# Substitutions in a nanobody against a Dysgonomonas DUF2693 protein

The target was a DUF2693 domain-containing protein from Dysgonomonas.

Target sequence: MAQILAKKVQKISWTDTIRGMKAGQTLYCTLKERLSVASRLSDYKKRHPEVEFSDWREIEPDKYAITCKKNCNDE

Starting nanobody sequence: EVKLVESGGGLVQPGGSLRLSCAASGSLASLLVVGWYRQTPGKQRDLVADIDSAGGTFYGDSVKGRFTISRDNTKNTVYLQMNSLKPEDTAVYYCYGQDYDDEEYWGQGTQVTVSS

Folding the sequences together gives this model.
């Protein structure tokens, strides 16, 4: 059996990050990432109208935060 | 509605410590996020630390490892323990809260001055 010697880092998509957030948890990102996160979040909310997220906060120049109020996987 | 009142600011020598307190007049548990920002003249407020309702904490890069945020819901108080203070930590520190209706609350600010 051949083994893969190089360690692979498995990247989690923004959609997977959003899906995994529990109530009260916060996502932090840069301005560059915010456009992608916002797009994924918009699509996620359309598929799951019961989820609730806060407004975006600018925590410093080029850094933003958004907090989950309620998600599908809560409880 | 929530009112936030800071205390514990002051003058301290480099390398010293201060503990800031933020007392909430309403229920602290009604806030989705609570934390501390700081501002120097002519600059935007920058996040120092926050703690969300899941207990997760976040620290700005310049304070990580030196400052600790905590929350005591039974005392309706948020704390910021500031150790190893440097002159660049000199600022007005504001307690901050965001509730579940996205309303934001700010304290009046408390001055921290780190100077020999």
């Amino acid at each position: 059996m051949a083994q893969i010697l190089a360690k692979k880092v498995q990247k989690i998509s923004w959609t997977d990050t959003i899906r995994g957030m529990k109530a009260g948890q916060t996502l932090y990102c840069t301005l560059k990432e915010r456009l992608s996160v916002a797009s994924r979040l918009s699509d996620y909310k359309k598929r799951h109208p019961e989820v609730e997220f806060s407004d975006w906060r600018e925590i410093e120049p080029d850094k933003y935060a958004i907090t989950c109020k309620k998600n599908c996987n809560d409880e | 509605e929530v009112k936030l009142v800071e205390s514990g600011g002051g003058l301290v020598q480099p390398g010293g410590s201060l503990r800031l307190s933020c007392a909430a007049s309403g229920s602290l548990a009604s806030l989705l996020v609570v934390g501390w920002y700081r501002q120097t003249p002519g600059k935007q407020r920058d996040l120092v630390a926050d703690i969300d309702s899941a207990g997760g904490t976040f620290y700005g890069d310049s304070v990580k490892g030196r400052f600790t945020i905590s929350r005591d819901n039974t005392k309706n108080t948020v704390y910021l323990q500031m150790n190893s203070l440097k002159p660049e930590d000199t600022a007005v520190y504001y307690c901050y809260g965001q509730d579940y209706d996205d309303e934001e609350y700010w304290g009046q600010g408390t001055q921290v001055t780190v100077s020999s």

All structures and effects on binding described here were predicted by computation, not measured in a laboratory.

## 1. D52Y+F58Q

With D52Y+F58Q, the binder was predicted to hold the target far less firmly than the starting design, which remained the current lead. In CDR2, D52 had hydrogen-bonded to the side chain and backbone of target T26, while F58 had rested against target Y28 and I59. The mutant could not be placed reliably, and disturbing either contact could have been responsible.

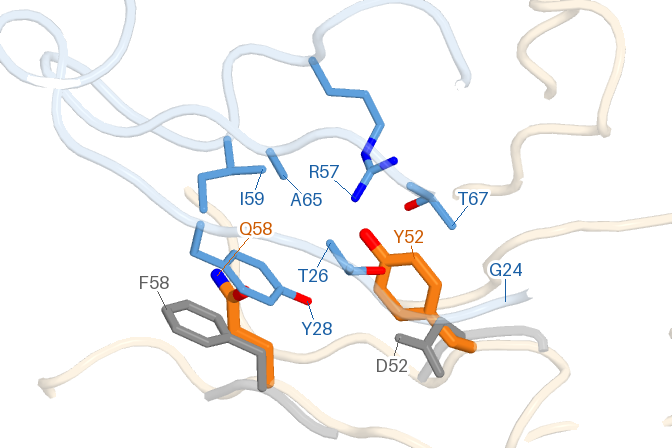
D52Y+F58Q overlaid on the earlier pose near target T26, Y28 and I59, with old side chains gray, new ones orange and target residues blue. Dashes in these pictures mark polar contacts in a single prediction; some don't hold up in repeat predictions, and the text doesn't count them.

## 2. S53H+E104A

The computed binding call for S53H+E104A was a large loss. Binder S53 in CDR2 had only grazed target G24, as E104 in CDR3 had target R57. No dependable pose emerged, and such faint contacts did not explain the drop.

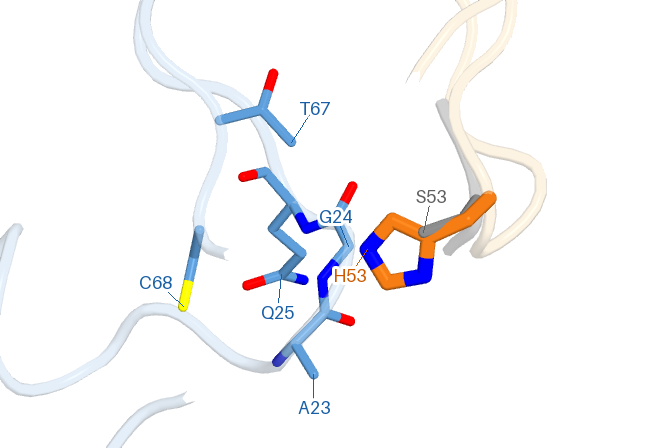
S53H overlaid on the earlier pose near target A23, G24 and Q25.

## 3. D52I+D102N

Per the model, D52I+D102N probably impaired recognition severely. Isoleucine could not replace the hydrogen bonds from binder D52 to target T26, and neutral asparagine could not keep the salt bridge from D102, in CDR3, to target K69. Without a trustworthy pose, both explanations remained inferences.

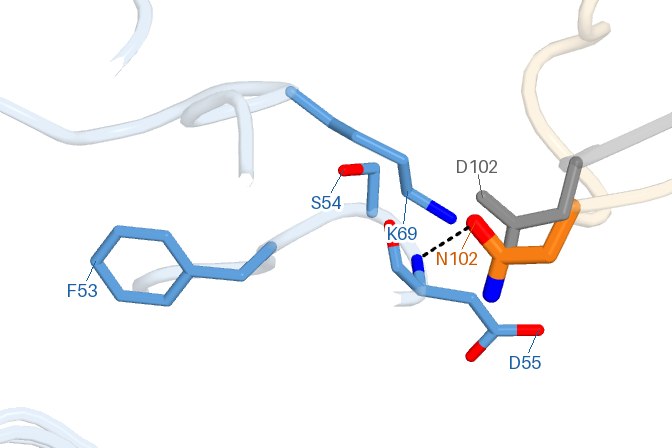
D102N beside target S54, D55 and K69.

## 4. D52E+D101T

D52E+D101T gave a far looser predicted binder than the current lead. Binder D101, in CDR3, had scarcely reached target K69, so suspicion fell on position 52. Glutamate kept the charge, but its extra carbon may have misaligned the bonds to target T26. The pose was too uncertain to confirm this.

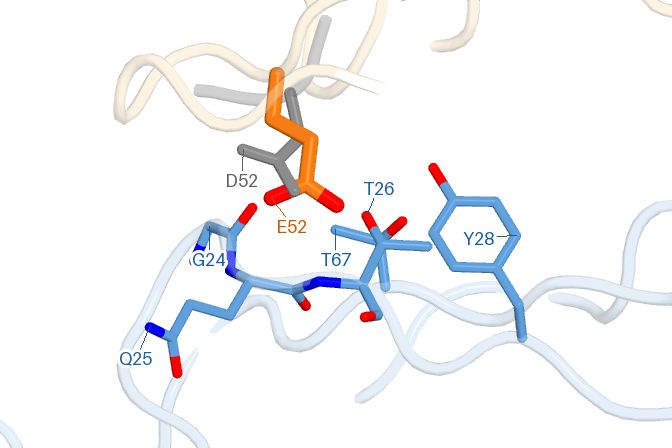
D52E overlaid on the earlier pose near target G24 and T26.

## 5. A54H+D102A

In brief, the prediction for A54H+D102A was much worse, with no settled pose. Binder A54, in CDR2, had nestled against target G24 and Q25, where histidine may have been too bulky. Alanine at binder position 102 also removed the carboxylate that had engaged target K69 and the backbone of target D55.

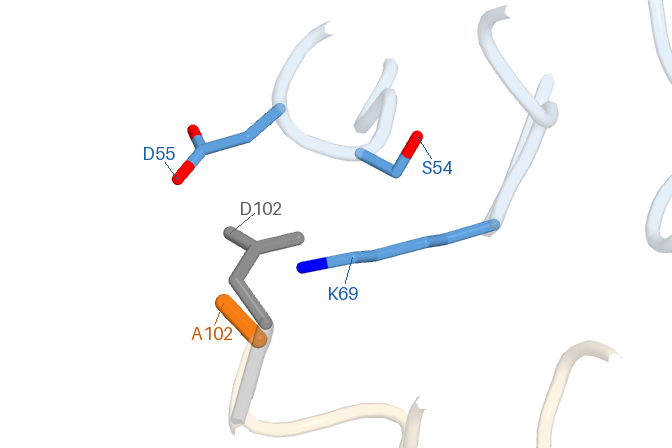
D102A overlaid on the earlier pose near target D55 and K69.

## 6. Y100P+D102G

With Y100P+D102G, the modelled binder held the target far less firmly and had no clear placement. Binder Y100 had lain against target K69 and hydrogen-bonded to it through its own backbone. Proline restricts a backbone and glycine loosens it, so the pair may have reshaped CDR3 while removing two contacting side chains.

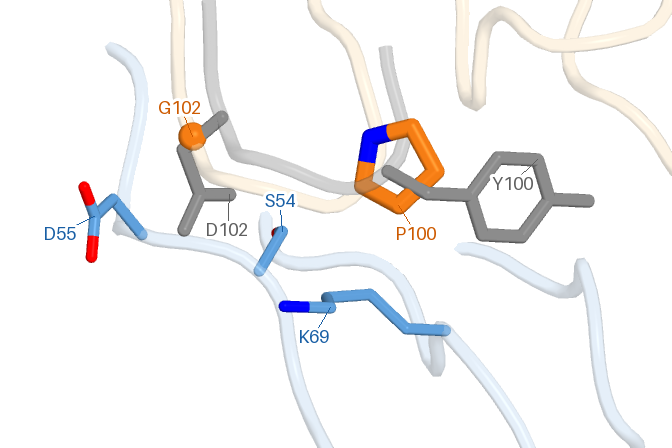
Y100P+D102G beside target S54, D55 and K69.

## 7. F58W+E104Y

The predicted call for F58W+E104Y was a heavy loss. Tryptophan kept binder position 58 aromatic but may have fitted poorly against target Y28 and I59, while E104Y removed a negative charge near target R57. No reliable structure was available to separate these possibilities.

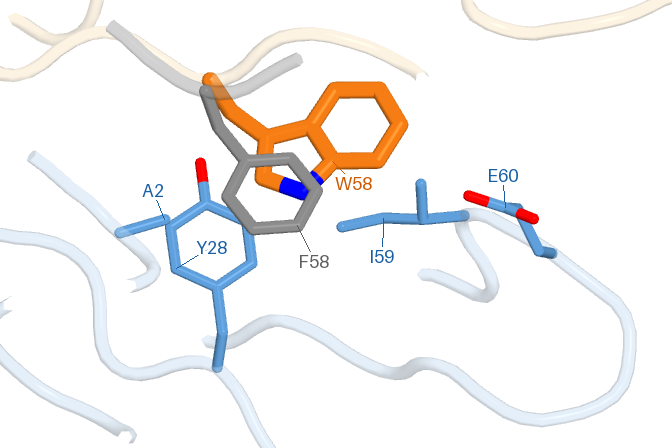
F58W beside target Y28, I59 and E60.

## 8. L32I+D52W

According to the model, L32I+D52W probably weakened recognition greatly, leaving the pose unresolved. Binder L32, in CDR1, had leaned on target T67 and K69, and isoleucine changed its branching. Tryptophan was the more drastic substitution, putting a large ring where binder D52 had bonded to target T26.

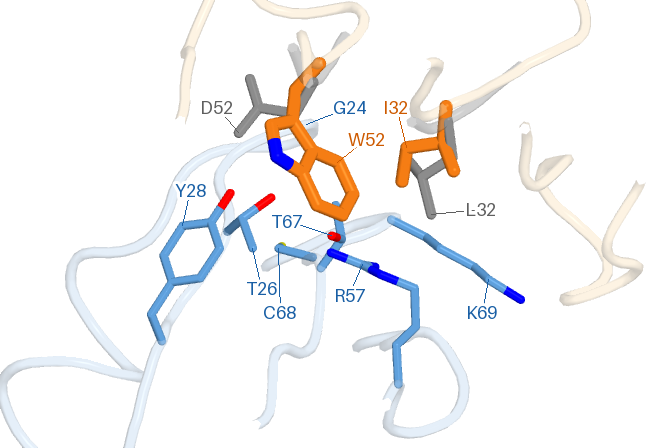
L32I+D52W overlaid on the earlier pose near target T26, T67 and K69.

## 9. L32A+A54F

L32A+A54F was expected to bind much more loosely than the current lead. Shortening binder L32 may have left a gap beside target T67 and K69, while enlarging binder A54 may have crowded target G24 and Q25. The mutant's own contacts could not be established.

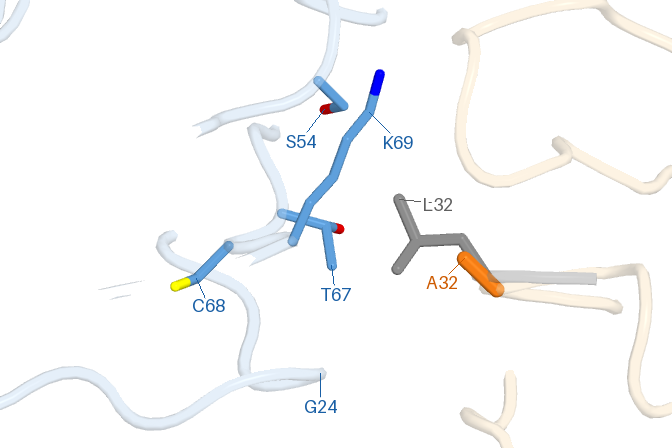
L32A overlaid on the earlier pose near target T67 and K69.

## 10. D102Y+E104Y

The computed verdict on D102Y+E104Y was far worse. Two acidic CDR3 residues became bulky and neutral, and no convincing pose remained. Losing the salt bridge from binder D102 to target K69 plausibly outweighed any relief of its repulsion with target D55.

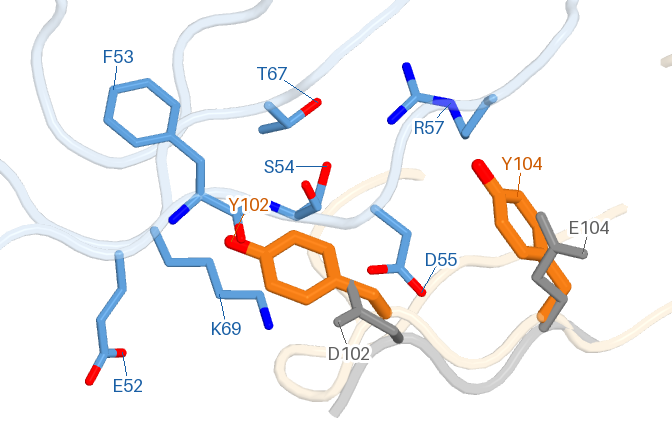
D102Y+E104Y overlaid on the earlier pose near target D55, R57 and K69.

## 11. D52N+D102Y

With D52N+D102Y, the binder's predicted hold was far weaker and its placement uncertain. Asparagine could in principle still hydrogen-bond to target T26, but tyrosine again ruled out the salt bridge to target K69. This mutant therefore did not show whether binder position 52 needed its charge.

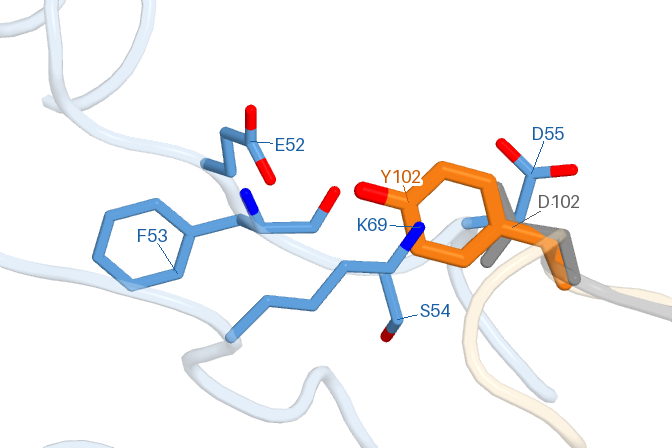
D102Y overlaid on the earlier pose near target S54, D55 and K69.

## 12. D50L+S53A

The computed binding call for D50L+S53A was a large gain, and this mutant became the current lead. In CDR2, D50 had formed a hydrogen bond with target Y28 and a salt bridge with target R57. L50 instead packed against target I59. Binder A53 settled onto target G24, and both A53 and A54 formed backbone-to-backbone hydrogen bonds with it.

In the framework, Y37 traded packing on target I59 for a hydrogen bond to its backbone, and L47 gained contact with target E60. Binder V33 lost touch with target R57 and T67. Nonpolar packing and closer backbone pairing apparently suited this surface better than a charge that was costly to bury, although neither substitution was tested alone.

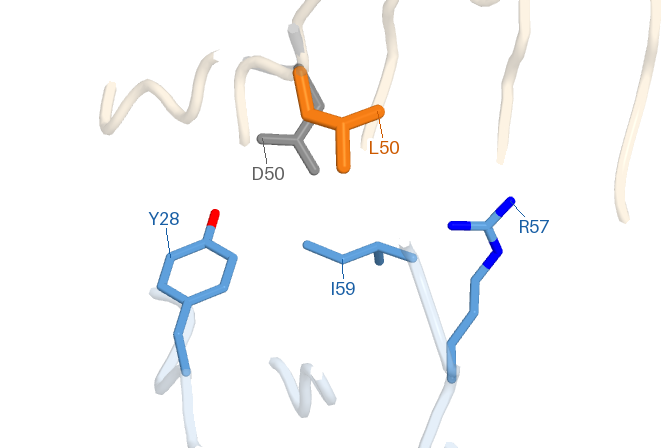
D50L beside target Y28, R57 and I59.

## 13. Y96Q+D101W

Per the model, Y96Q+D101W probably impaired recognition sharply. In the current lead, Y96 of CDR3 had packed against and hydrogen-bonded to target R57. Q96 made no lasting contact, and binder W101 merely brushed target K69, as the aspartate had. The salt bridge from binder E104 to R57 and the bond from binder Y37 to target I59 also vanished. Disengaging R57 was a likely cause.

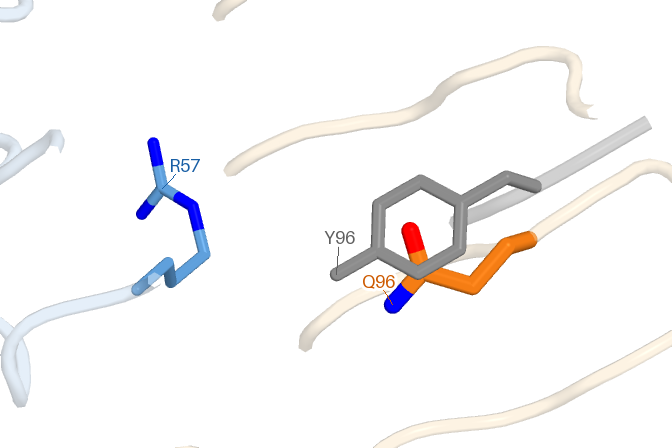
Y96Q beside target R57.

## 14. Y96D+E104Y

Y96D+E104Y gave about as tight a predicted binder as the current lead and was not carried forward. The two binder positions effectively swapped roles: D96 took over the salt bridge to target R57, and Y104 supplied the aromatic packing. That exchange may explain the even result. Binder V33 regained target T67, while Y37 and A53 lost their hydrogen bonds to the target backbone.

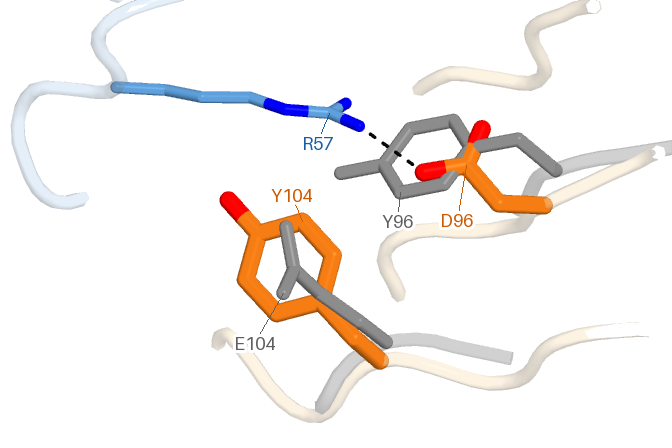
Y96D+E104Y beside target R57.

## 15. F58Y+Q98Y

In a word, the prediction for F58Y+Q98Y was better, and both substitutions joined the current lead. Binder Y58 kept the ring's contacts with target Y28, I59 and K63, adding packing and a hydrogen bond to target E60. In CDR3, Q98 had hardly reached target S54 and R57, whereas Y98 lay against both and bonded to the backbone of target D55. Each tyrosine offered a ring and a hydroxyl, and either could have driven the gain.

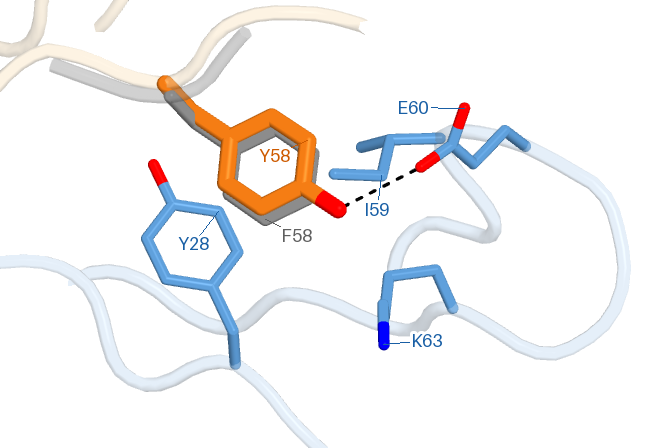
F58Y beside target Y28, I59, E60 and K63.

## 16. A53H+D102H

With A53H+D102H, the binder was predicted to hold the target far less firmly than the current lead. Binder A53 by then only skimmed target G24, and H53 restored a backbone hydrogen bond there. Binder H102 touched target S54 and D55 and hydrogen-bonded to D55 and K69, but the salt bridge was gone. Hydrogen bonds seemingly could not replace that charge pairing, though H53 may also have carried a cost.

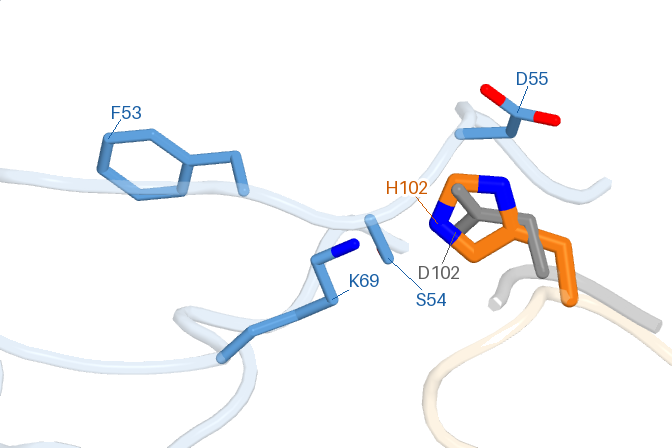
D102H beside target S54, D55 and K69.

## 17. L50D+Y58V

The predicted call for L50D+Y58V was a large loss, with no credible pose. Aspartate removed the leucine resting on target I59, and valine lacked the ring and hydroxyl that had engaged target Y28, I59, E60 and K63. Since the starting design had docked with D50, the valine probably contributed.

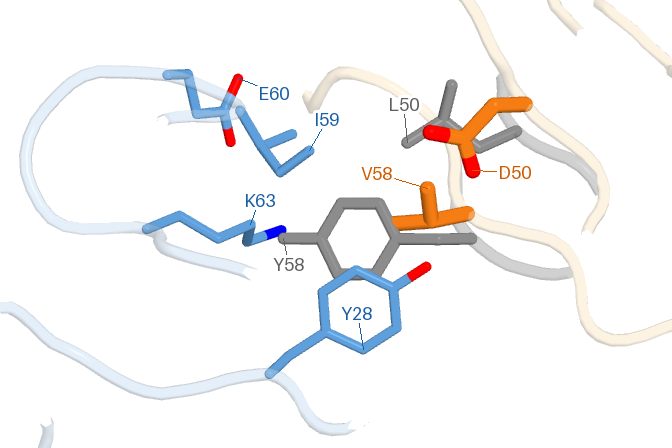
L50D+Y58V beside target Y28, I59, E60 and K63.

## The final design and what the target wants

The best design was mutant 15, carrying D50L+S53A+F58Y+Q98Y. Its interface was modelled confidently, and its predicted binding was far better than the starting design's.

Final sequence: EVKLVESGGGLVQPGGSLRLSCAASGSLASLLVVGWYRQTPGKQRDLVALIDAAGGTYYGDSVKGRFTISRDNTKNTVYLQMNSLKPEDTAVYYCYGYDYDDEEYWGQGTQVTVSS

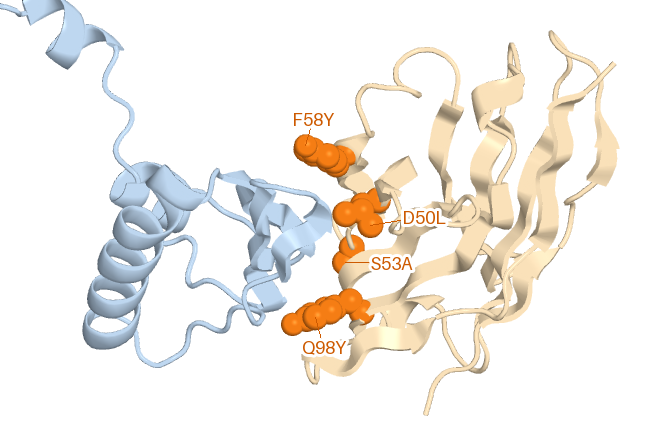
The final complex, with the target pale blue, the binder pale orange and side chains differing from the start as orange spheres.

Because substitutions always came in pairs, preferences at single positions remained inferences. Around target Y28, I59 and E60, the predictions favored leucine at binder position 50 and tyrosine at 58, supported by framework Y37 and L47. Along target G24 to T26, they favored binder D52 for hydrogen bonding, followed by small residues at 53 and 54.

In CDR3, they favored tyrosine at 98 and an aromatic and acidic pair at 96 and 104, in either order, near target R57. Target K69 was best served by the charge of binder D102, with L32 and Y100 packed alongside. The predictions argued against replacing binder D52 or D102, adding bulk at 53 or 54, putting glutamine, valine or tryptophan at 58, and introducing proline and glycine together into CDR3.